# Side-chain edits in a nanobody designed against a Myxococcota response regulator

## The site and the starting design

The site on this Myxococcota response regulator posed a problem of mixed chemistry. Two helices and a loop presented nonpolar side chains alongside positively charged lysines and arginine, so a binder had to cover a greasy surface while accommodating its polar neighbors. All structures and binding outcomes here were computed, and none was measured.

Target sequence: MRILVVEDQDSIRKMIEALVQARGYSVTAVANGAKAIDVATTDPPKLVLLDLMLPGQYDGFEVCRRLRADPTTRSIPVIIISALDDPDSRAKATDAGANAYYTKPFSPIALLKEIERQVGAG

Starting nanobody sequence: QVQLVESGGGLVQAGGSLRLSCAASGSSSRFVVTGWYRQAPGKQRELVAAITNDGDTQYADSVKGRFTLSRDNAKNTVYLQMNSLKPEDTAVYYCNVINPLEYWGQGTQVTVSS

The predicted pose of the binder on its target:
Amino acid sequence: MRILVVEDQDSIRKMIEALVQARGYSVTAVANGAKAIDVATTDPPKLVLLDLMLPGQYDGFEVCRRLRADPTTRSIPVIIISALDDPDSRAKATDAGANAYYTKPFSPIALLKEIERQVGAG
Amino acid sequence: QVQLVESGGGLVQAGGSLRLSCAASGSSSRFVVTGWYRQAPGKQRELVAAITNDGDTQYADSVKGRFTLSRDNAKNTVYLQMNSLKPEDTAVYYCNVINPLEYWGQGTQVTVSS
């Protein structure tokens, strides 16, 4: 069972990897939106953890929108993890099709439970 | 069966320091992520800080610059150094470990008087 992690900050990415690997998930980690879309469409994961603030061509909102537009990836659960905490960013993430939203710094155990809930829901 | 023992709590004046310890017993496994959480009366439990076995850390904004996590993998122990304590830091502090199961300590009371 594979999780795609889209996060450009090393320490946050490594903490997420440690969490999910401890529960037996395999992880693909990428640091930008274009790579995230490429990986997700080529080898669809069970779930995507997605930062909204990504370098390069696609921010996390656009990544989420593109995943929802493609039949290959449109049903994959997307959990947002972002430094943005304002209502407009939360609304934009919901409109782009995100399933849940967590702000940084995040509770490791709360995030892990949300991942398990989303994967279990199908 | 892993048991987590928190120690180092107590009563301290504002501006003071405490060092909390979270020691694991009954297991030879190295822990993957260790977190400190706290719960004040009438409030929800919140993250204070977390550390991976490789030293990657995360701190709540309210404690950045005042609290420092460190660990001693040989002793299966994680430390939370709490400096410049404020009355708002008063809470029961809980150690949490993920590997691969979830384990919680019983909690240690920290009280910061003004």

Residues were numbered sequentially along each chain, without an antibody numbering scheme. The nanobody's three binding loops, CDR1 to CDR3, all met the target, as did framework residues Tyr37 and Leu47. Each candidate was made from the best design so far and compared with it.

## CDR3, CDR1 and the target helices

The edit p.Ile98Asp, in CDR3, was predicted to weaken binding greatly. Binder Ile98 had rested against target Pro108, Ile109 and Leu112, whereas the variant could not be placed reliably on the target. Burying a carboxylate among these nonpolar residues would probably have cost hydration with little in return. The edit was discarded.

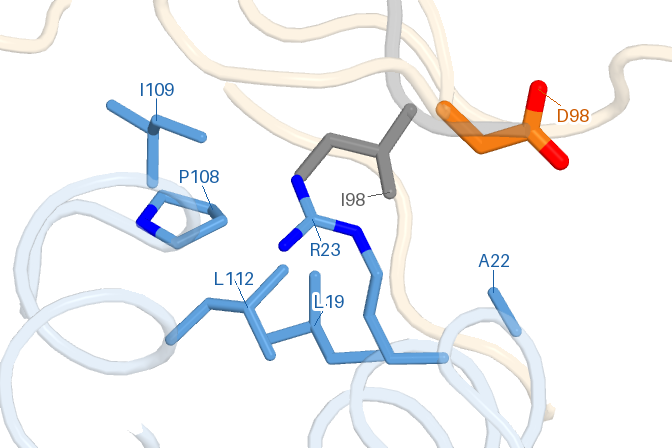
Close-up of p.Ile98Asp laid onto the earlier pose near target Pro108, Ile109 and Leu112, with the old side chain gray, the new one orange and target residues blue. The close-ups each come from a single predicted structure, whose polar contacts are dashed; some don't hold up in repeat predictions, and the text doesn't count them.

The modelled interaction of the p.Glu102Met variant was far weaker than that of the best design so far. In CDR3, Glu102 had formed a salt bridge with target Lys113 and leaned on Ile109. No dependable complex emerged with methionine, suggesting that an uncharged side chain suited this basic edge poorly. Glutamate was kept.

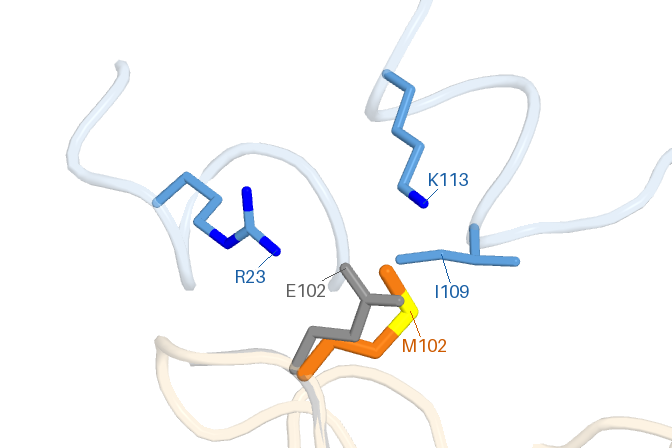
The p.Glu102Met variant laid onto the earlier pose beside target Arg23, Ile109 and Lys113.

In CDR1, p.Val32Asn was likely an improvement, and it was carried forward. Binder Val32 had contacted target Ala18 and Ala22. Asparagine retained only Ala22, while binder Val33 and Thr52 took up contact with Ala18. Elsewhere, binder Gln58 lost target Met15, Ile98 lost Pro108, and Glu102 lost its salt bridge to Lys113. The interface evidently shifted, but these exchanges did not clearly explain the predicted gain.

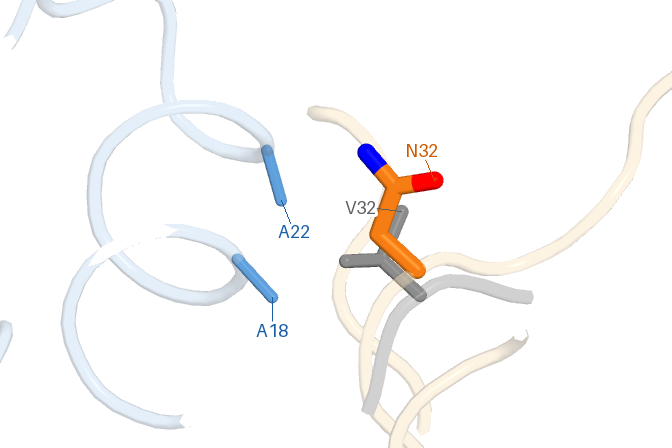
Close-up of p.Val32Asn with target Ala18 and Ala22.

## CDR2, Pro100 and the surfaces opposite them

The paired CDR2 edits p.Ile51Ala and p.Gln58Val were expected to weaken binding severely, and neither was retained. Binder Ile51 had only grazed target Met15, while Gln58 had lain against Pro105 and Phe106 and hydrogen-bonded to the Phe106 backbone. The variant's binding position was uncertain. Valine may have been too short, or alanine may have left the loop poorly supported; the pair did not separate these possibilities.

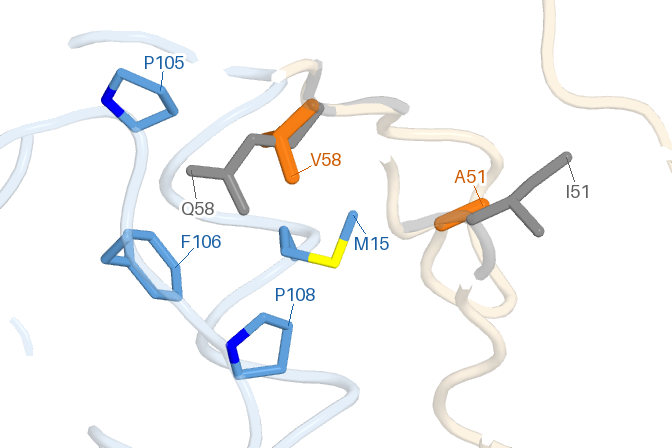
The p.Gln58Val and p.Ile51Ala variant laid onto the earlier pose near target Met15, Pro105, Phe106 and Pro108.

For p.Gln58Met alone, the prediction was stronger binding, and this candidate became the best design so far. Methionine gave up the hydrogen bond to target Phe106 but kept contact with Pro105 and Phe106 and extended to Met15 and Pro108. Binder Pro100 also settled against target Arg23. A long, flexible, nonpolar side chain apparently gained more from this hydrophobic patch than the amide had from its hydrogen bond.

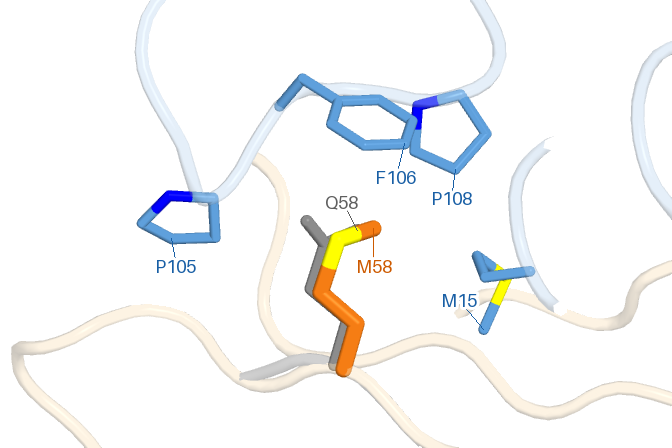
Close-up of p.Gln58Met among target Met15, Pro105, Phe106 and Pro108.

With p.Ala50Asp, the computed interaction lost much of its strength. Binder Ala50, in CDR2, had sat against target Met15, and the aspartate variant yielded no trustworthy binding arrangement. The added bulk and charge were probably ill suited to a close, nonpolar contact. Alanine stayed.

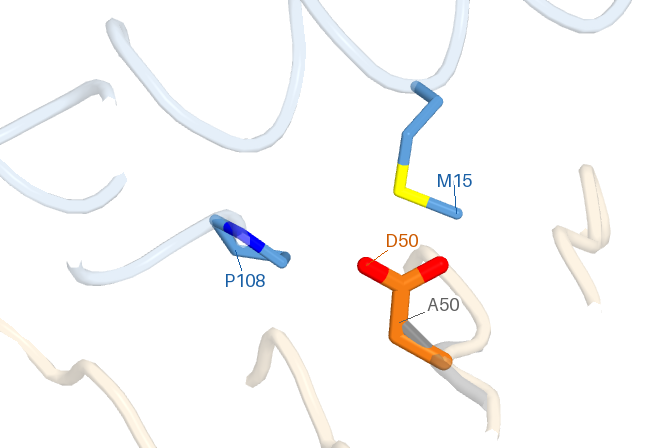
The p.Ala50Asp variant laid onto the earlier pose beside target Met15 and Pro108.

Combining p.Ile51Val with p.Pro100Phe was likely a setback, and both were dropped. Binder Val51 brushed target Met15 much as isoleucine had. In CDR3, Pro100 had rested on target Arg23 and made a backbone hydrogen bond to it, whereas phenylalanine only skimmed Ala22 and Arg23. The lost bond and loop rigidity offered a plausible explanation, although an effect of Val51 could not be excluded.

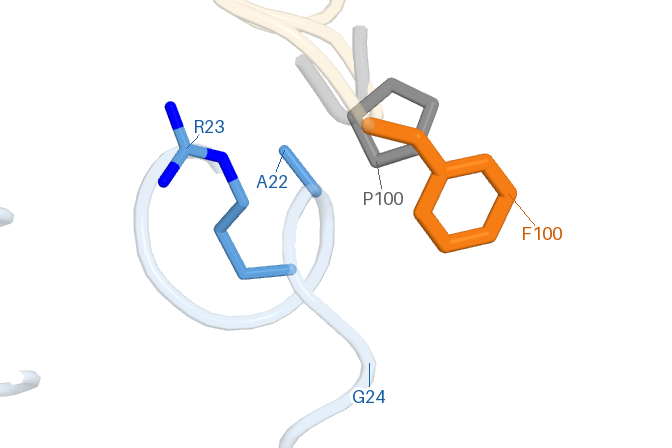
Close-up of p.Pro100Phe with target Ala22, Arg23 and Gly24.

The CDR2 edit p.Tyr59Phe was expected to leave binding about the same. Both rings made only marginal contact with target Pro105, so the tyrosine hydroxyl appeared to contribute little. The edit was not adopted.

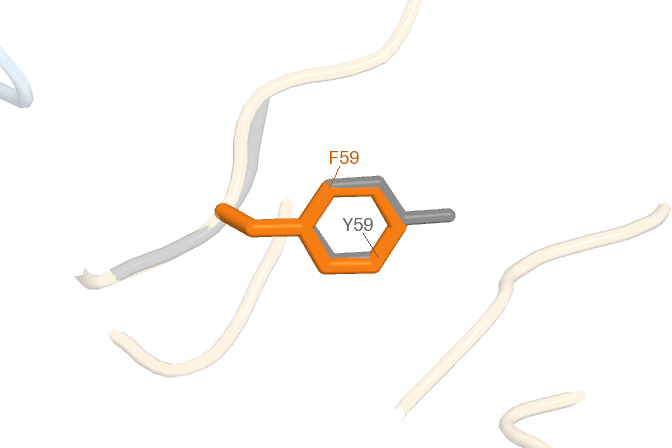
Close-up of p.Tyr59Phe, with no target residue near enough to be drawn.

For p.Met58Ile, the model pointed to reduced binding. Isoleucine preserved the contacts with target Met15, Phe106 and Pro108 but lost Pro105. Since both side chains were nonpolar, the difference probably lay in shape, with the shorter, branched residue covering less of the patch. Methionine remained at binder position 58.

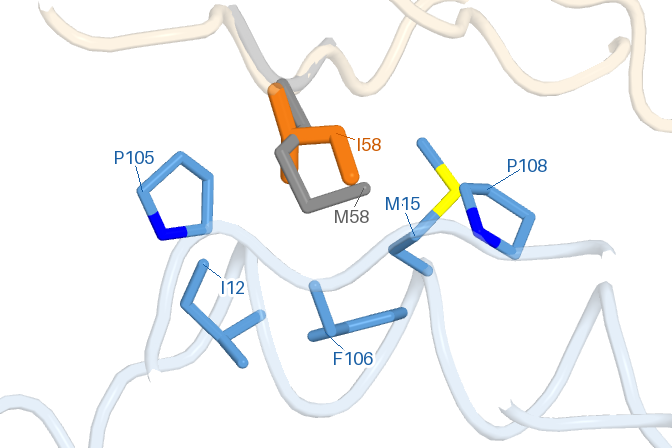
Close-up of p.Met58Ile among target Ile12, Met15, Pro105, Phe106 and Pro108.

## The helix from Ser11 to Arg23

The variant carrying p.Asp56Phe and p.Asn99Gly gained predicted strength over the best design so far, and both edits were carried forward. In CDR2, Asp56 had contacted target Lys14, and phenylalanine reached Ser11 as well. In CDR3, Asn99 had lacked a consistent partner, whereas glycine formed a backbone hydrogen bond with target Arg23.

Binder Asn32 also drew close to target Ala18 and Ala22 and hydrogen-bonded to the Ala18 backbone. Meanwhile, binder Phe31 released target Gln21 and Ala22, and binder Asn96 released Ile109. The loops seemed to have reseated, but this candidate could not apportion credit between its edits.

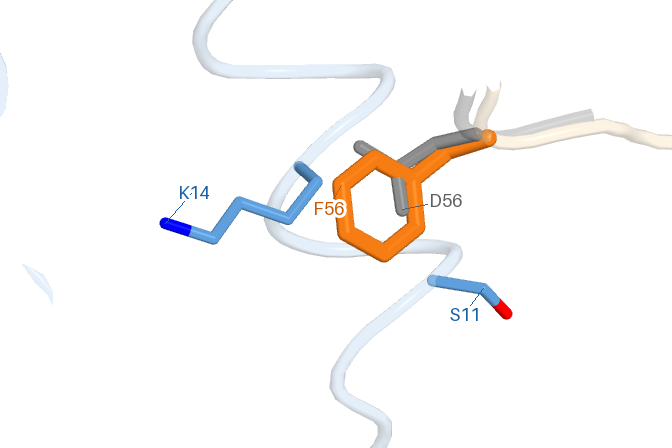
Close-up of p.Asp56Phe with target Ser11 and Lys14.

The edit p.Gly99Ser was likely a loss for binding and was not kept. Serine made no lasting target contact, and the backbone bond from this position to Arg23 disappeared. Binder Asn32 lost its hold on target Ala18 and Ala22, while Phe31 and Asn96 recovered their earlier contacts. This reversal suggested that the new arrangement depended on glycine, perhaps on backbone angles that other residues adopt less readily.

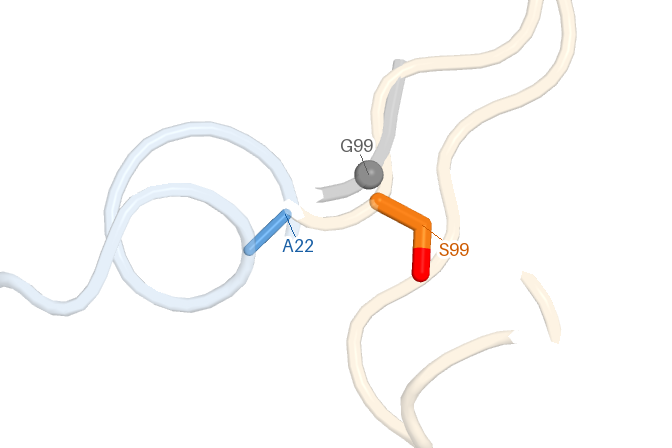
Close-up of p.Gly99Ser near target Ala22.

At the same position, p.Gly99Ile was expected to weaken binding sharply. Isoleucine likewise lost the Arg23 bond without finding a stable partner. Binder Asn96 regained target Ile109, but Ala50 lost Pro108. Glycine was retained, having fared better than both serine and isoleucine, which was consistent with a need for minimal bulk or a flexible backbone.

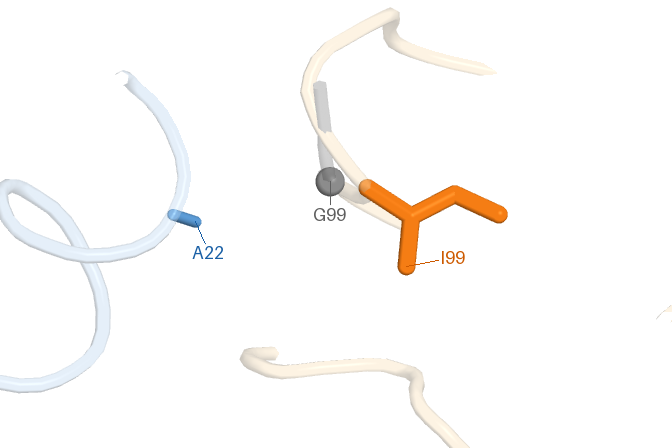
Close-up of p.Gly99Ile near target Ala22.

For p.Ile51Pro together with p.Leu101Arg, the prediction was much weaker binding. Binder Ile51 and Leu101 had made only glancing contact with target Met15 and Arg23, respectively, yet the variant had no well-defined position on the target. Proline could have distorted the strand entering CDR2, and the new CDR3 arginine could have been repelled by target Arg23. Neither cause was isolated, and both edits were discarded.

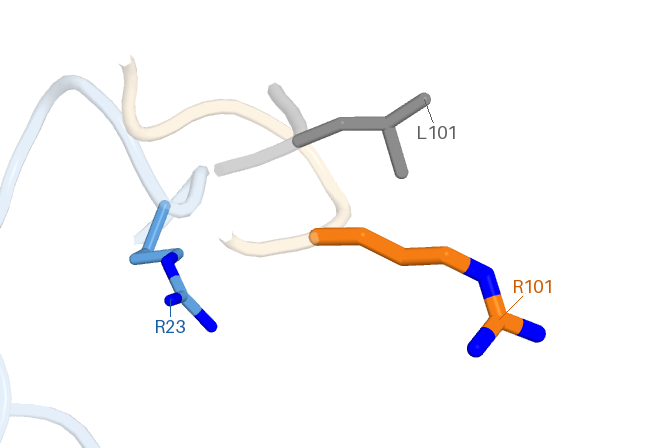
Close-up of p.Leu101Arg beside target Arg23.

## The rim of the interface

Tried again in the updated design, p.Tyr59Phe kept roughly the modelled strength of the best design so far. Binder residue 59 still lay at the fringe of target Pro105 with either ring, which again suggested little role for the hydroxyl. Tyrosine was left in place.

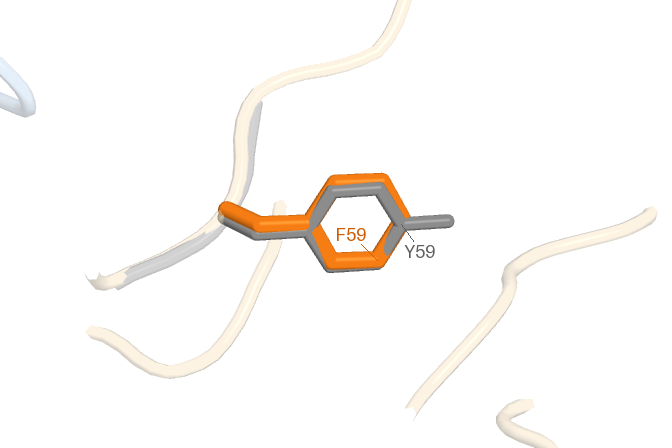
The repeated p.Tyr59Phe edit, with no target residue close enough to appear.

The edit p.Glu102Asp was likely neutral and was not taken forward. By this stage, binder Glu102 formed a salt bridge with target Arg23 and contacted Ile109. Aspartate kept both and added a salt bridge to Lys113, without predicted benefit. Alongside the methionine result, this suggested that negative charge mattered more than chain length or the exact pairing.

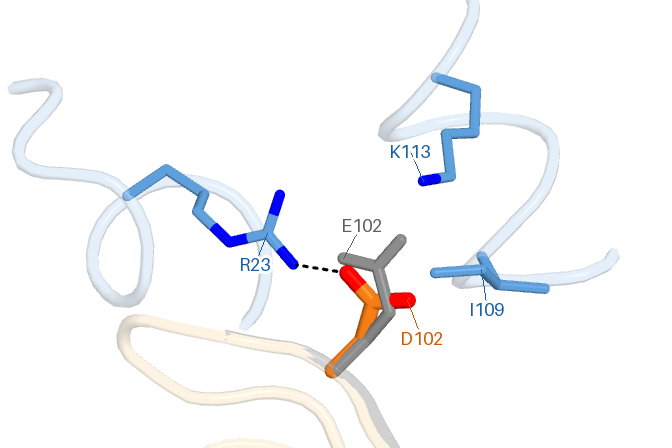
Close-up of p.Glu102Asp with target Arg23, Ile109 and Lys113.

In CDR2, p.Phe56Ala was expected to leave binding essentially unchanged. Alanine lost target Ser11 but still touched Lys14. The ring therefore seemed dispensable, which pointed to Gly99 as the likelier source of the earlier paired gain, although removing Asp56 might also have helped. Phenylalanine was kept.

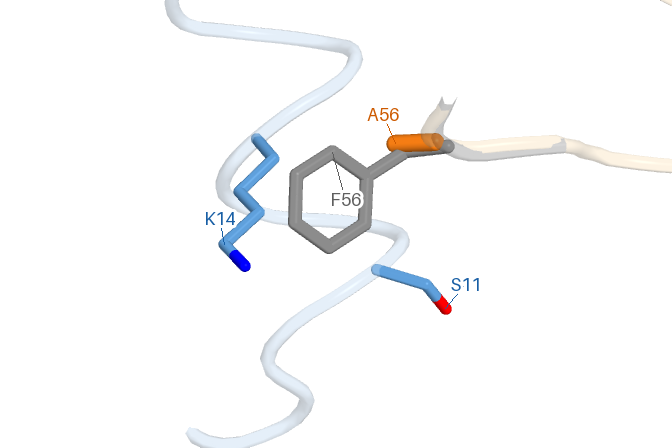
Close-up of p.Phe56Ala with target Ser11 and Lys14.

For p.Thr52Ser, also in CDR2, the computed result was little change in binding. Threonine had contacted target Met15 and Ala18, while serine retained only Met15. Binder Asn32 also lost its close fit against target Ala18, and Ala50 lost Met15. The interface apparently tolerated these losses, and the edit was not adopted.

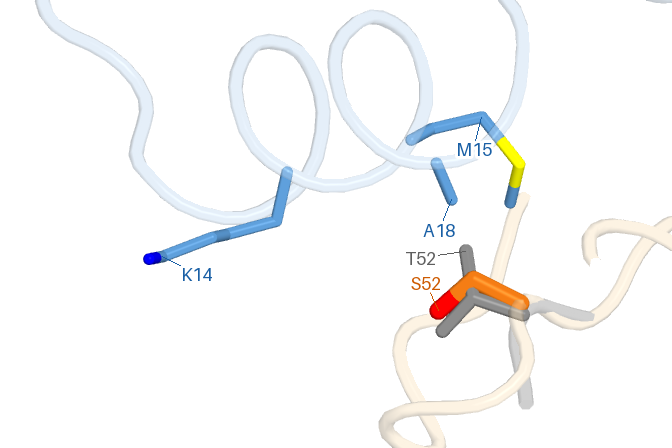
Close-up of p.Thr52Ser with target Lys14, Met15 and Ala18.

## The resulting interface

The best design overall carried p.Val32Asn, p.Asp56Phe, p.Gln58Met and p.Asn99Gly. It was predicted to bind far better than the starting nanobody, and its interface was modelled with confidence.

Final nanobody sequence: QVQLVESGGGLVQAGGSLRLSCAASGSSSRFNVTGWYRQAPGKQRELVAAITNDGFTMYADSVKGRFTLSRDNAKNTVYLQMNSLKPEDTAVYYCNVIGPLEYWGQGTQVTVSS

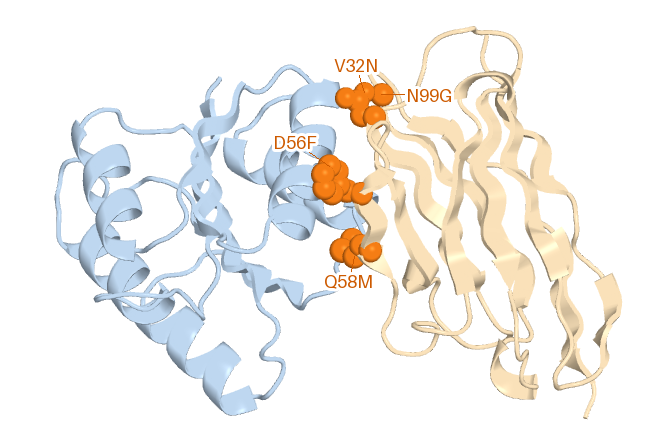
The whole final complex, with the target pale blue, the binder pale orange and the side chains that differ from the start shown as orange spheres.

The predictions favored nonpolar coverage of the surface formed by target Met15, Leu19, Pro105, Phe106, Pro108, Ile109 and Leu112. Binder Ile98, the small Ala50 and the long, flexible Met58 supplied it, together with Val33. Framework Tyr37 hydrogen-bonded to target Ser107 and the Ile109 backbone, flanked by Leu47 and Trp104, although these three positions and Val33 were never varied.

Around that center, the predictions favored asparagine at binder position 32 beside target Ala18 and Ala22, and glycine at 99, whose backbone joined that of Pro100 in bonding to Arg23. Either acidic residue suited position 102, near target Arg23 and Lys113. Positions 52, 56 and 59 tolerated the smaller side chains tried.

The predictions argued against aspartate at binder positions 50 and 98, a shorter branched residue at 58, any added side chain at 99, and loss of the charge at 102. Replacing Ile51, Pro100 or Leu101 also warranted caution, although those edits were tested only in pairs.